User: What surface of the KTSC domain-containing protein from Haladaptatus pallidirubidus does this antibody Fv cover?
Target sequence, possibly a single domain: MPNQQPISALESTPDEIRVNLGEWVRVQSSNIHRVSYSKFDQVLAIEFHGGREYWYRGVPESIWEGLLAASSKGGYHHQNIKWDFPYVQVRGP
Starting Fv: VH: EVQLVESGGGLVQPGGSLRLSCAASGYTITDHPINWVRQAPGKGLEWVGWIRPRSGLTTYAADFKRRFTFSLDTSKSTAYLQMNSLRAEDTAVYYCAKVAVVDEYQVEIFDVWGQGTLVTVSS VL: DIQMTQSPSSLSASVGDRVTITCSASQDVYKFLNWYQQKPGKAPKVLIYFANRLQSGVPSRFSGSGSGTDFTLTISSLQPEDFATYYCQQEWISFYTFGQGTKVEIK

Modelled complex:
């Protein structure tokens, strides 16, 4: 499935946004499939099971580190990410 | 009508402490981040940091991490800025500002500002 | 940190003049660039967001343009109430960086 490769700017983003995400990390979660982060641009990418992918802007690195360390990735996302940061859907149905 | 009102400014000696308040009215304080921005006399705007009321997350510009602390009392609809180890270069008008997000592009603007409160650090 | 550099630092102009202020970012901020106006003794207020969108209630003589790293605020015909200091602000990352400001004064 070509959608699991690192994301190039134009296919994975709104027309003008070109973020170089770090290596994708597959996680154990009922909702979240894999996550990635750009420290330089402070963008957190979350791909959900089913292929929908969201980019959250202005996300501090401490949130990325907390997401990786959390026992519940979905719970952490709901508590600390979903309602606090602006986002765009870059892929999905 | 949405309003923010800062208070708690005044004269303080170097090394001292001061707590500023930002009282919010006309909206639910937990729905929007609060930013602190300062302006030294005759100088430009300098972002100090933000608090996100739902999660309690805070972020500070690097120069302030060790000396300034944000907090929130949702029952009083008030945000606080605790300033410690104050220096002469901290003399400024301190503003709090509310963030609004414009839906389609998820653009963040500081749409409501308080009038500011003056902090003067001198011997 | 993203540094924002405004030019000029100040200018003198007459009522009716066309005024142009520029803002340069140290890295790509796409269109996530806002413009604020501040009058003496007052808090700033937003004029333009997303590089070129006018905030509600802002007169049409104000316009913004640009994307990426280079942005412009234009006042097509300066009015007496427009003598103020203008700031650009990036909001691409959560370290909301302001330009140093441009003071527009009466000639």
């Amino acid at each position: 499935m070509p959608n699991q490769q690192p994301i190039s700017a134009l296919e994975s983003t709104p027309d003008e946004i070109r973020v170089n995400l770090g290596e994708w990390v597959r996680v154990q979660s009922s909702n979240i499939h894999r996550v990635s982060y750009s420290k330089f641009d402070q963008v957190l990418a979350i791909e959900f099971h089913g292929g929908r992918e969201y980019w959250y802007r202005g996300v501090p690195e401490s949130i990325w580190e907390g997401l990786l360390a959390a026992s519940s990735k979905g719970g952490y996302h709901h508590q600390n990410i979903k309602w606090d940061f602006p986002y765009v859907q870059v892929r999905g149905p | 009508e949405v309003q923010l009102v800062e208070s708690g400014g005044g004269l303080v000696q170097p090394g001292g402490s001061l707590r500023l308040s930002c009282a919010a009215s006309g909206y639910t304080i937990t729905d929007h981040p609060i930013n602190w921005v300062r302006q030294a006399p005759g100088k430009g705007l300098e972002w100090v940091g933000w608090i996100r009321p739902r999660s309690g997350l805070t972020t500070y510009a690097a120069d302030f991490k060790r000396r300034f602390t944000f907090s929130l009392d949702t029952s009083k609809s008030t945000a606080y800025l605790q300033m410690n180890s104050l220096r002469a270069e901290d003399t400024a008008v301190y503003y709090c500002a509310k963030v609004a997000v414009v839906d389609e592009y998820q653009v963040e603007i500081f749409d409501v500002w308080g009038q500011g409160t003056l902090v003067t650090v001198s011997s | 940190d993203i540094q924002m550099t405004q030019s000029p630092s100040s200018l003198s102009a007459s009522v009716g003049d066309r005024v142009t202020i520029t803002c340069s970012a140290s890295q790509d901020v796409y269109k996530f660039l806002n413009w604020y106006q501040q009058k003496p003794g007052k808090a700033p207020k937003v004029l333009i967001y997303f590089a070129n969108r006018l905030q509600s209630g802002v007169p049409s003589r104000f316009s913004g343009s640009g994307s990426g790293t280079d942005f412009t605020l234009t006042i097509s015909s300066l009015q007496p109430e427009d003598f103020a200091t203008y700031y650009c602000q990036q909001e691409w990352i959560s370290f909301y960086t302001f330009g140093q400001g441009t003071k527009v004064e009466i000639k």

Model: Mostly strands and loops. VL covers target residues Glu16 to Val19, Phe40 to Val43 and Arg57, while VH lies mainly over Pro60, Ile63 and Asp84 to Tyr87. All structures and outcomes here are computed predictions, not assay measurements. Numbering is sequential along each chain, and residues without a VH or VL label are the target's. The reference is the best design so far.

User: The first round is VH W50I/VL W92E. VH Trp50 rests on Pro60 and Phe85; VL Trp92 contacts Ile17, Val19, Asp41, Val43 and Arg57. Is binding tighter or looser?

Model: Far looser, by prediction, with no reliable pose. Two large rings disappear, and glutamate probably suits neither the hydrophobic patch nor acidic Asp41.

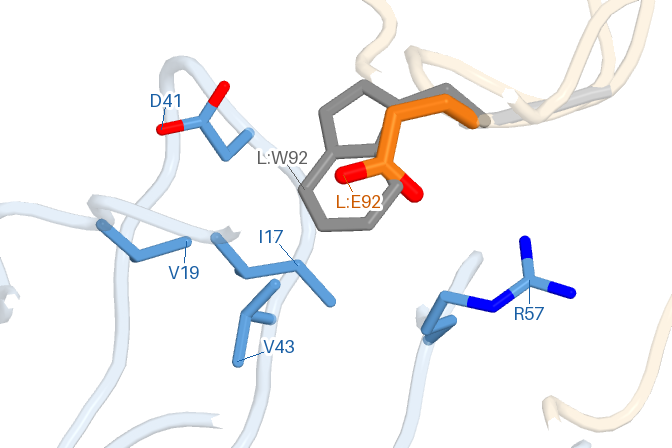
VL W92E on the reference pose near Ile17, Val19, Asp41, Val43 and Arg57, with the old side chain gray, the new orange and the target blue. Throughout, dashed lines are the polar contacts of just the one model drawn; the description keeps to bonds found in a majority of the models.

User: How does VH R52S/L57I with VL Y30D compare? VH Arg52 contacts Asp84 and Phe85, VH Leu57 meets Ile63 and Phe85, and VL Tyr30 touches Glu16, Ile17 and Arg18.

Model: It is predicted to fall short, and its placement is uncertain. Serine may lack the reach, and aspartate may be repelled by Glu16.

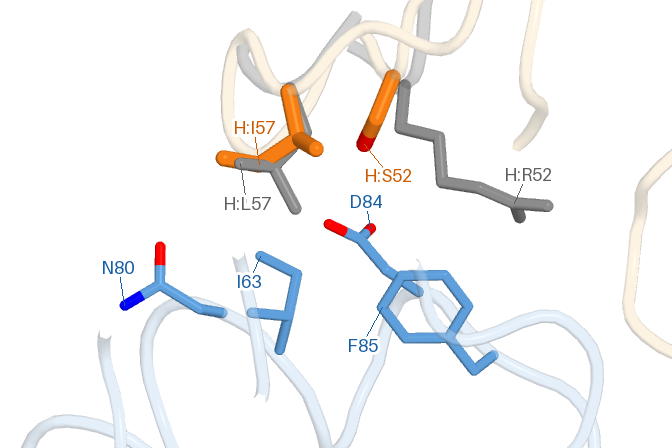
VH R52S/L57I on the reference pose near Ile63, Asp84 and Phe85.

User: VH Glu104 has no steady contact, and VL Ile93 lies against Asp41 and Gln42. Is binding worse or better with VH E104Y/VL I93V?

Model: Worse in the model. Without a dependable pose, the contacts cannot explain why.

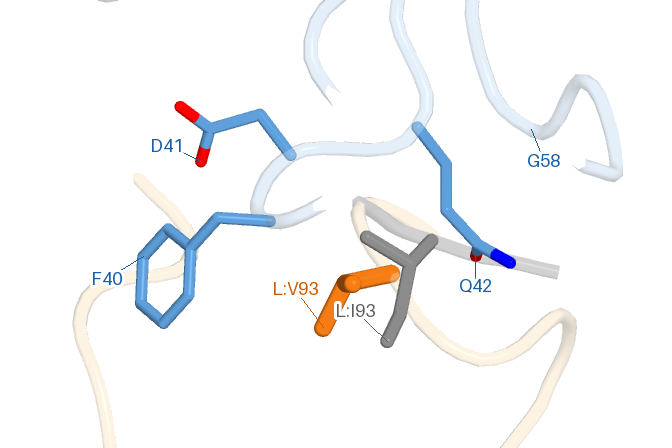
VL I93V beside Asp41 and Gln42.

User: Can I order VL Y30V/F32D/I93T without losing binding? Besides VL Tyr30 and VL Ile93, it replaces VL Phe32, which covers Ile17 and Arg57.

Model: No, predicted binding drops sharply and the pose is unresolved. Removing both rings from Ile17, and putting a charge there, may be the cost.

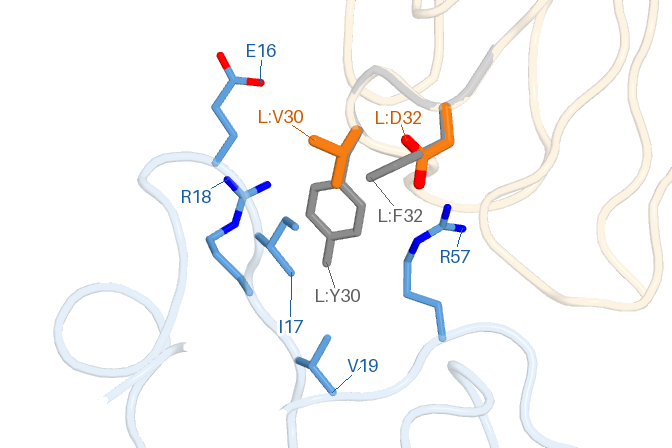
VL Y30V/F32D on the reference pose near Ile17, Arg18 and Arg57.

User: VL Gln27 touches Phe40 and hydrogen-bonds to Asp41; VL Asp28 forms a salt bridge with Arg18. Does VL Q27W/D28S tighten or loosen binding?

Model: It is expected to loosen it. No clear pose emerges, but serine cannot form that salt bridge, and tryptophan may be too bulky.

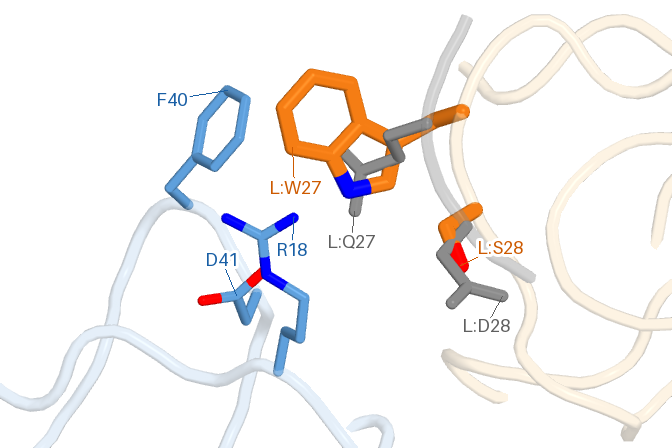
VL Q27W/D28S near Arg18, Phe40 and Asp41.

User: How does VH S55R/VL I93A compare? VH Ser55 hydrogen-bonds to Asp84, and VL Ile93 still meets Asp41 and Gln42.

Model: Its computed affinity falls short, with no trustworthy pose. Arginine complements Asp84 in charge but may be too long, while alanine offers less packing surface.

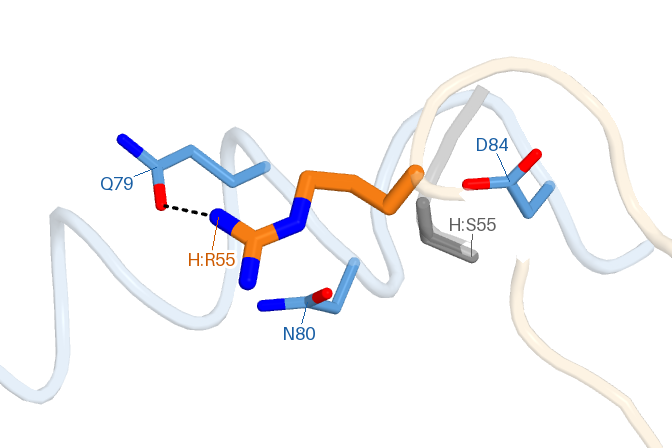
VH S55R near Asn80 and Asp84.

User: Is binding worse or better with VH S55Y/E108P? This again replaces the serine at Asp84, plus VH Glu108, which rests against Pro86.

Model: Much worse, as modelled, and the Fv has no settled position. Tyrosine may crowd the Asp84 loop, or proline may distort CDR-H3.

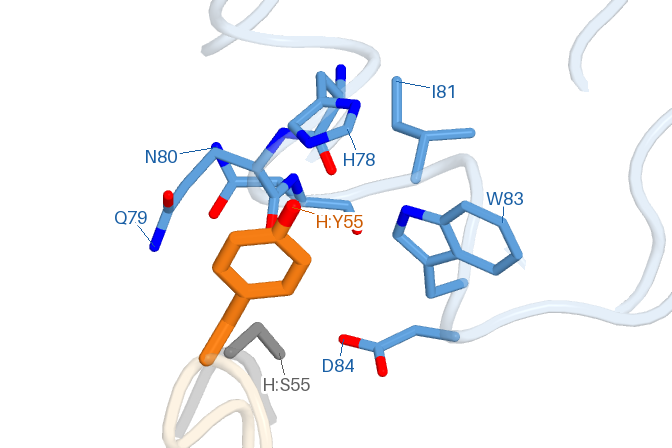
VH S55Y on the reference pose near Trp83 and Asp84.

User: Can I safely order VH S55D/VL E91D? VH Ser55 bonds to Asp84, and VL Glu91 holds Arg57 through a salt bridge and a backbone hydrogen bond.

Model: No, binding is predicted to drop. The pose is doubtful, but an aspartate facing Asp84 plausibly brings repulsion.

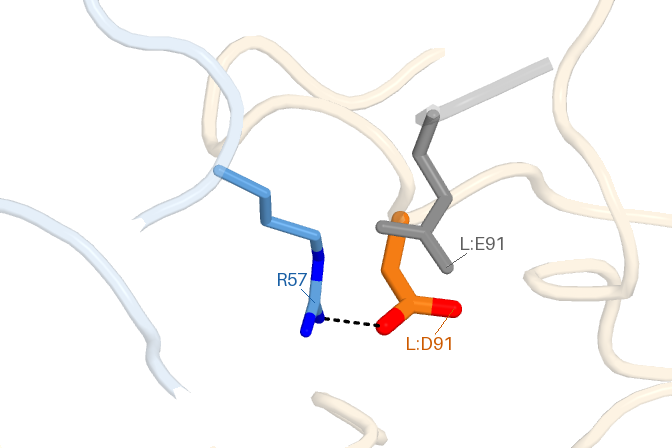
VL E91D beside Arg57.

User: Is VH D103G/VL Y30N tighter or looser? VH Asp103 has no steady contact; VL Tyr30 lies on Glu16 and Ile17 and hydrogen-bonds to the Arg18 backbone.

Model: Tighter, by prediction, so it becomes the reference. VL Asn30 keeps the Ile17 contact and the backbone bond. VH Gly103 makes no steady contact, but VH Tyr105 now meets Asp15 and Ile17, and VH Glu104 sits near like-charged Asp15. VH Trp50 leaves Pro60, and VL Gln27 loses its Asp41 bond. Glycine may let CDR-H3 settle closer, though neither change is tested alone.

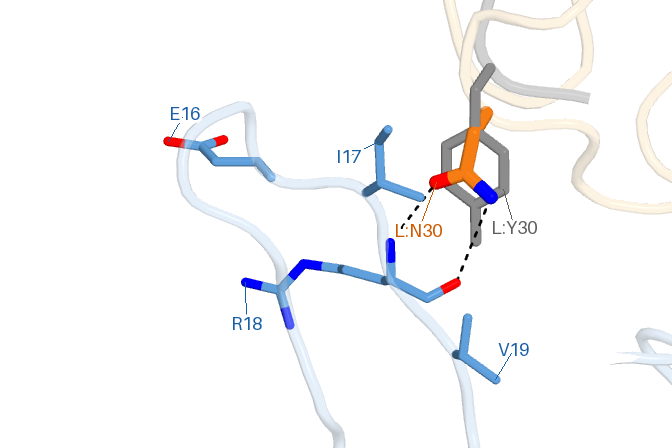
VL Y30N beside Glu16, Ile17 and Arg18.

User: How does VH E104Y/VL E91D compare, with VH Glu104 now near Asp15 and VL Glu91 paired with Arg57?

Model: It outperforms the reference in the prediction and replaces it. VH Tyr104 packs against Pro14 and Val88 and hydrogen-bonds to the Gln89 backbone, while VL Asp91 keeps both links to Arg57. Trading repulsion for packing probably helps. Both changes appear in earlier losing variants, so their companions or the reshaped loop may matter.

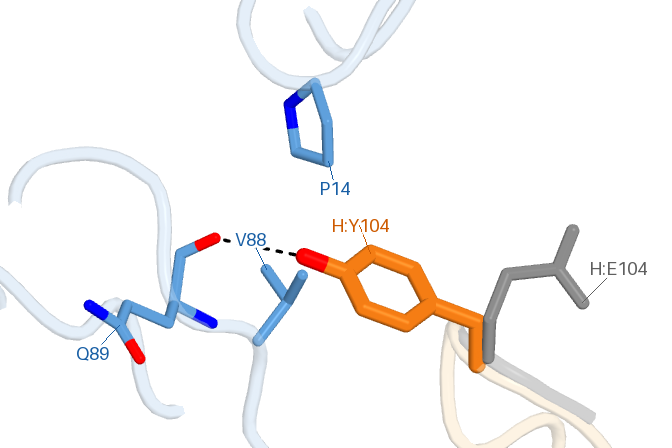
VH E104Y near Pro14, Val88 and Gln89.

User: Is binding worse or better with VL Q27V/W92K? VL Gln27 now contacts Phe40 and its backbone; VL Trp92 spans Ile17, Val19, Asp41, Val43 and Arg57.

Model: Far worse in the model, and the pose shifts. VL Val27 still touches Phe40. VL Lys92 gains a salt bridge with Asp41 but leaves Ile17, Val19 and Val43, and the Arg18 salt bridge and Gln89 bond disappear. A charge pair apparently cannot replace the broad ring.

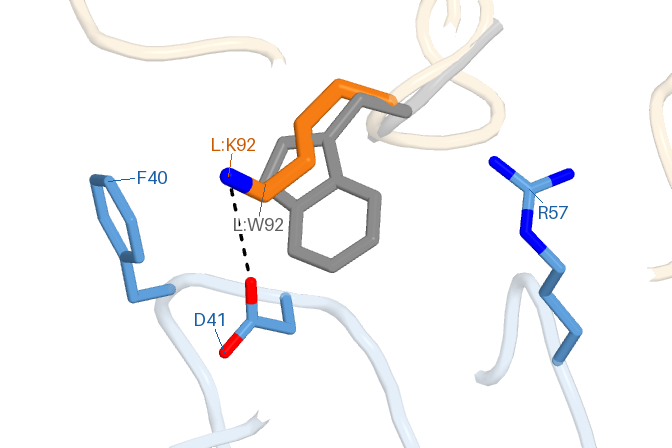
VL W92K near Phe40, Asp41 and Arg57, with the old binder laid onto the new pose.

User: Can I order VH E108D/VL F32E without losing binding? VH Glu108 touches Pro86, and VL Phe32 covers Ile17 and Arg57.

Model: No, expect a steep drop, with no credible pose. Glutamate could pair with Arg57 but probably covers Ile17 poorly, and aspartate may not reach Pro86.

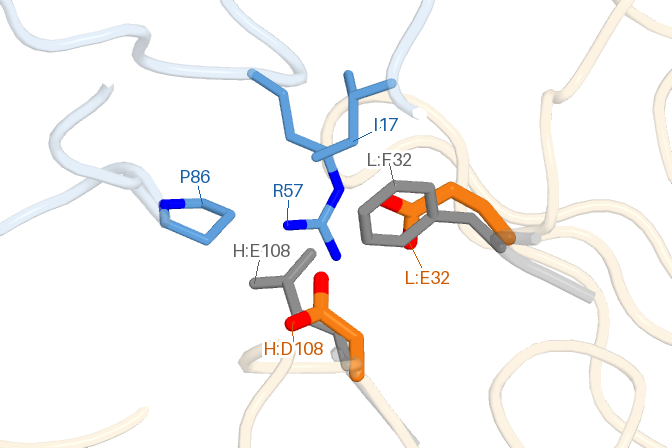
VH E108D/VL F32E on the reference pose near Ile17, Arg57 and Pro86.

User: Is VH V107A with VL I93V/S94Q tighter or looser? VH Val107 grazes Arg57, VL Ile93 meets Gln42, and VL Ser94 touches Gly58 and bonds to Gln42 through backbone and side chain.

Model: Much looser, as computed. VH Ala107 still grazes Arg57 and VL Val93 meets Gln42 and Gly58, but VL Gln94 abandons Gln42 for Pro86. VH Leu57 also loses Pro60 and Ile63. Those lost anchors may explain the drop.

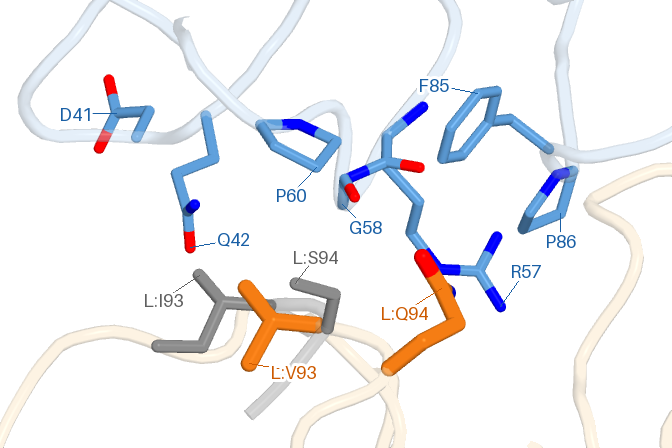
VL I93V/S94Q near Gln42, Gly58 and Pro86.

User: How does VH Y104F/VL F32A compare? VH Tyr104 contacts Pro14, Val88 and the Gln89 backbone; VL Phe32 sits on Ile17 and Arg57.

Model: It is predicted to fall far short, and the pose is undetermined. Phenylalanine lacks tyrosine's hydrogen-bonding hydroxyl, and alanine probably leaves Ile17 uncovered. Every variant lacking VL Phe32 fares badly, though each carries other changes.

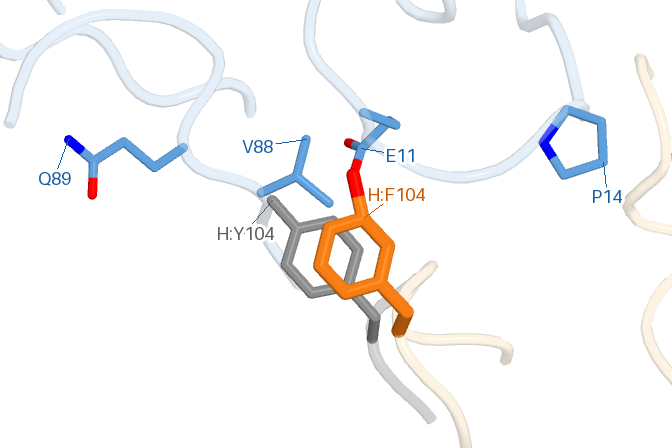
VH Y104F near Pro14, Val88 and Gln89.

User: Is binding worse or better with VH R52H/VL D28Q? VH Arg52 lies on Asp84 and Phe85, bonding to the Asp84 backbone; VL Asp28 pairs with Arg18.

Model: Far worse, by prediction. The pose moves, VH His52 only brushes Asp84, and VL Gln28 hardly reaches Arg18. VH Ser55 loses its Asp84 bonds too. Removing charged partners at both ends probably loosens the whole fit.

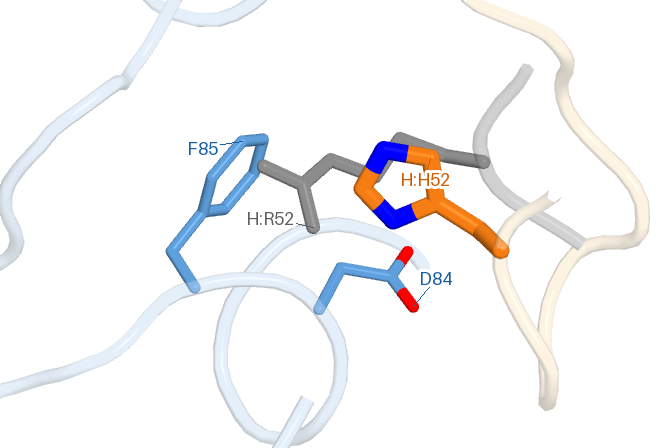
VH R52H near Asp84 and Phe85.

User: Can I order VL I93V/S94Q/F95P without losing binding? VL Ile93 and VL Ser94 hold Gln42, the serine also touches Gly58, and VL Phe95 has no steady contact.

Model: Yes, predicted binding improves, and this becomes the reference. VL Val93 meets Asp41 and Gln42, VL Gln94 keeps the backbone bond to Gln42, and VL Asn30 gains another bond to Arg18. VL Pro95 has no steady contact. Since I93V/S94Q does badly alongside VH V107A, either proline helps shape CDR-L3, or VH Val107 matters, or both.

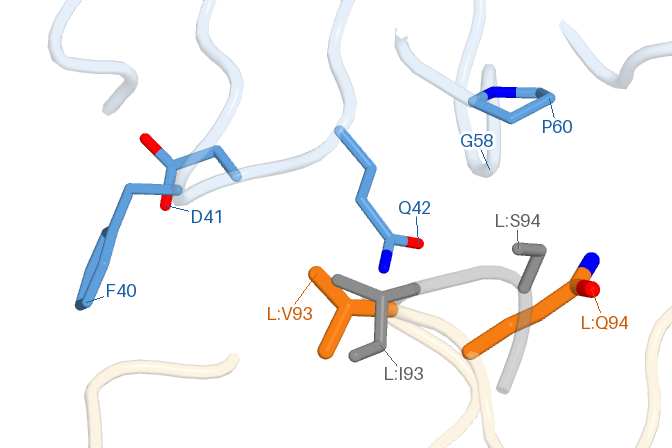
VL I93V/S94Q near Asp41, Gln42 and Gly58.

User: Which design is best overall?

Model: That one, carrying VH D103G/E104Y and VL Y30N/E91D/I93V/S94Q/F95P. It is predicted to bind far better than the start, with a confidently modelled interface.
Final Fv: VH: EVQLVESGGGLVQPGGSLRLSCAASGYTITDHPINWVRQAPGKGLEWVGWIRPRSGLTTYAADFKRRFTFSLDTSKSTAYLQMNSLRAEDTAVYYCAKVAVVGYYQVEIFDVWGQGTLVTVSS VL: DIQMTQSPSSLSASVGDRVTITCSASQDVNKFLNWYQQKPGKAPKVLIYFANRLQSGVPSRFSGSGSGTDFTLTISSLQPEDFATYYCQQDWVQPYTFGQGTKVEIK

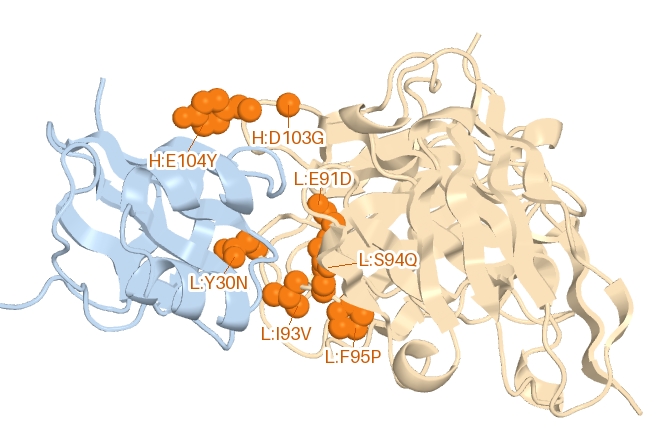
The final complex, with the target pale blue, the binder pale orange and changed side chains as orange spheres.

User: What does this target want from a binder?

Model: The predictions favor aromatic cover for Ile17, Val19, Val43 and Arg57, supplied by VL Trp92 and VL Phe32, with acids at VL 28 and 91 pairing with Arg18 and Arg57. Neutral asparagine at VL 30 bonds to Arg18, and the VL 94 backbone holds Gln42.

On VH, they favor Arg52 and small, polar Ser55 at Asp84, with hydrophobic Leu57 over Pro60, Ile63 and Phe85. In CDR-H3, Gly103 precedes Tyr104 and Tyr105, which cover Val88, while Gln106 bonds to Arg57 and Tyr87 and Glu108 rests on Pro86.

They disfavor shrinking or charging the aromatics at VL 32 and 92, removing the acid at VL 28, shortening VH Arg52, and putting bulk or negative charge at VH 55. Because every round combines changes, these preferences remain inferences.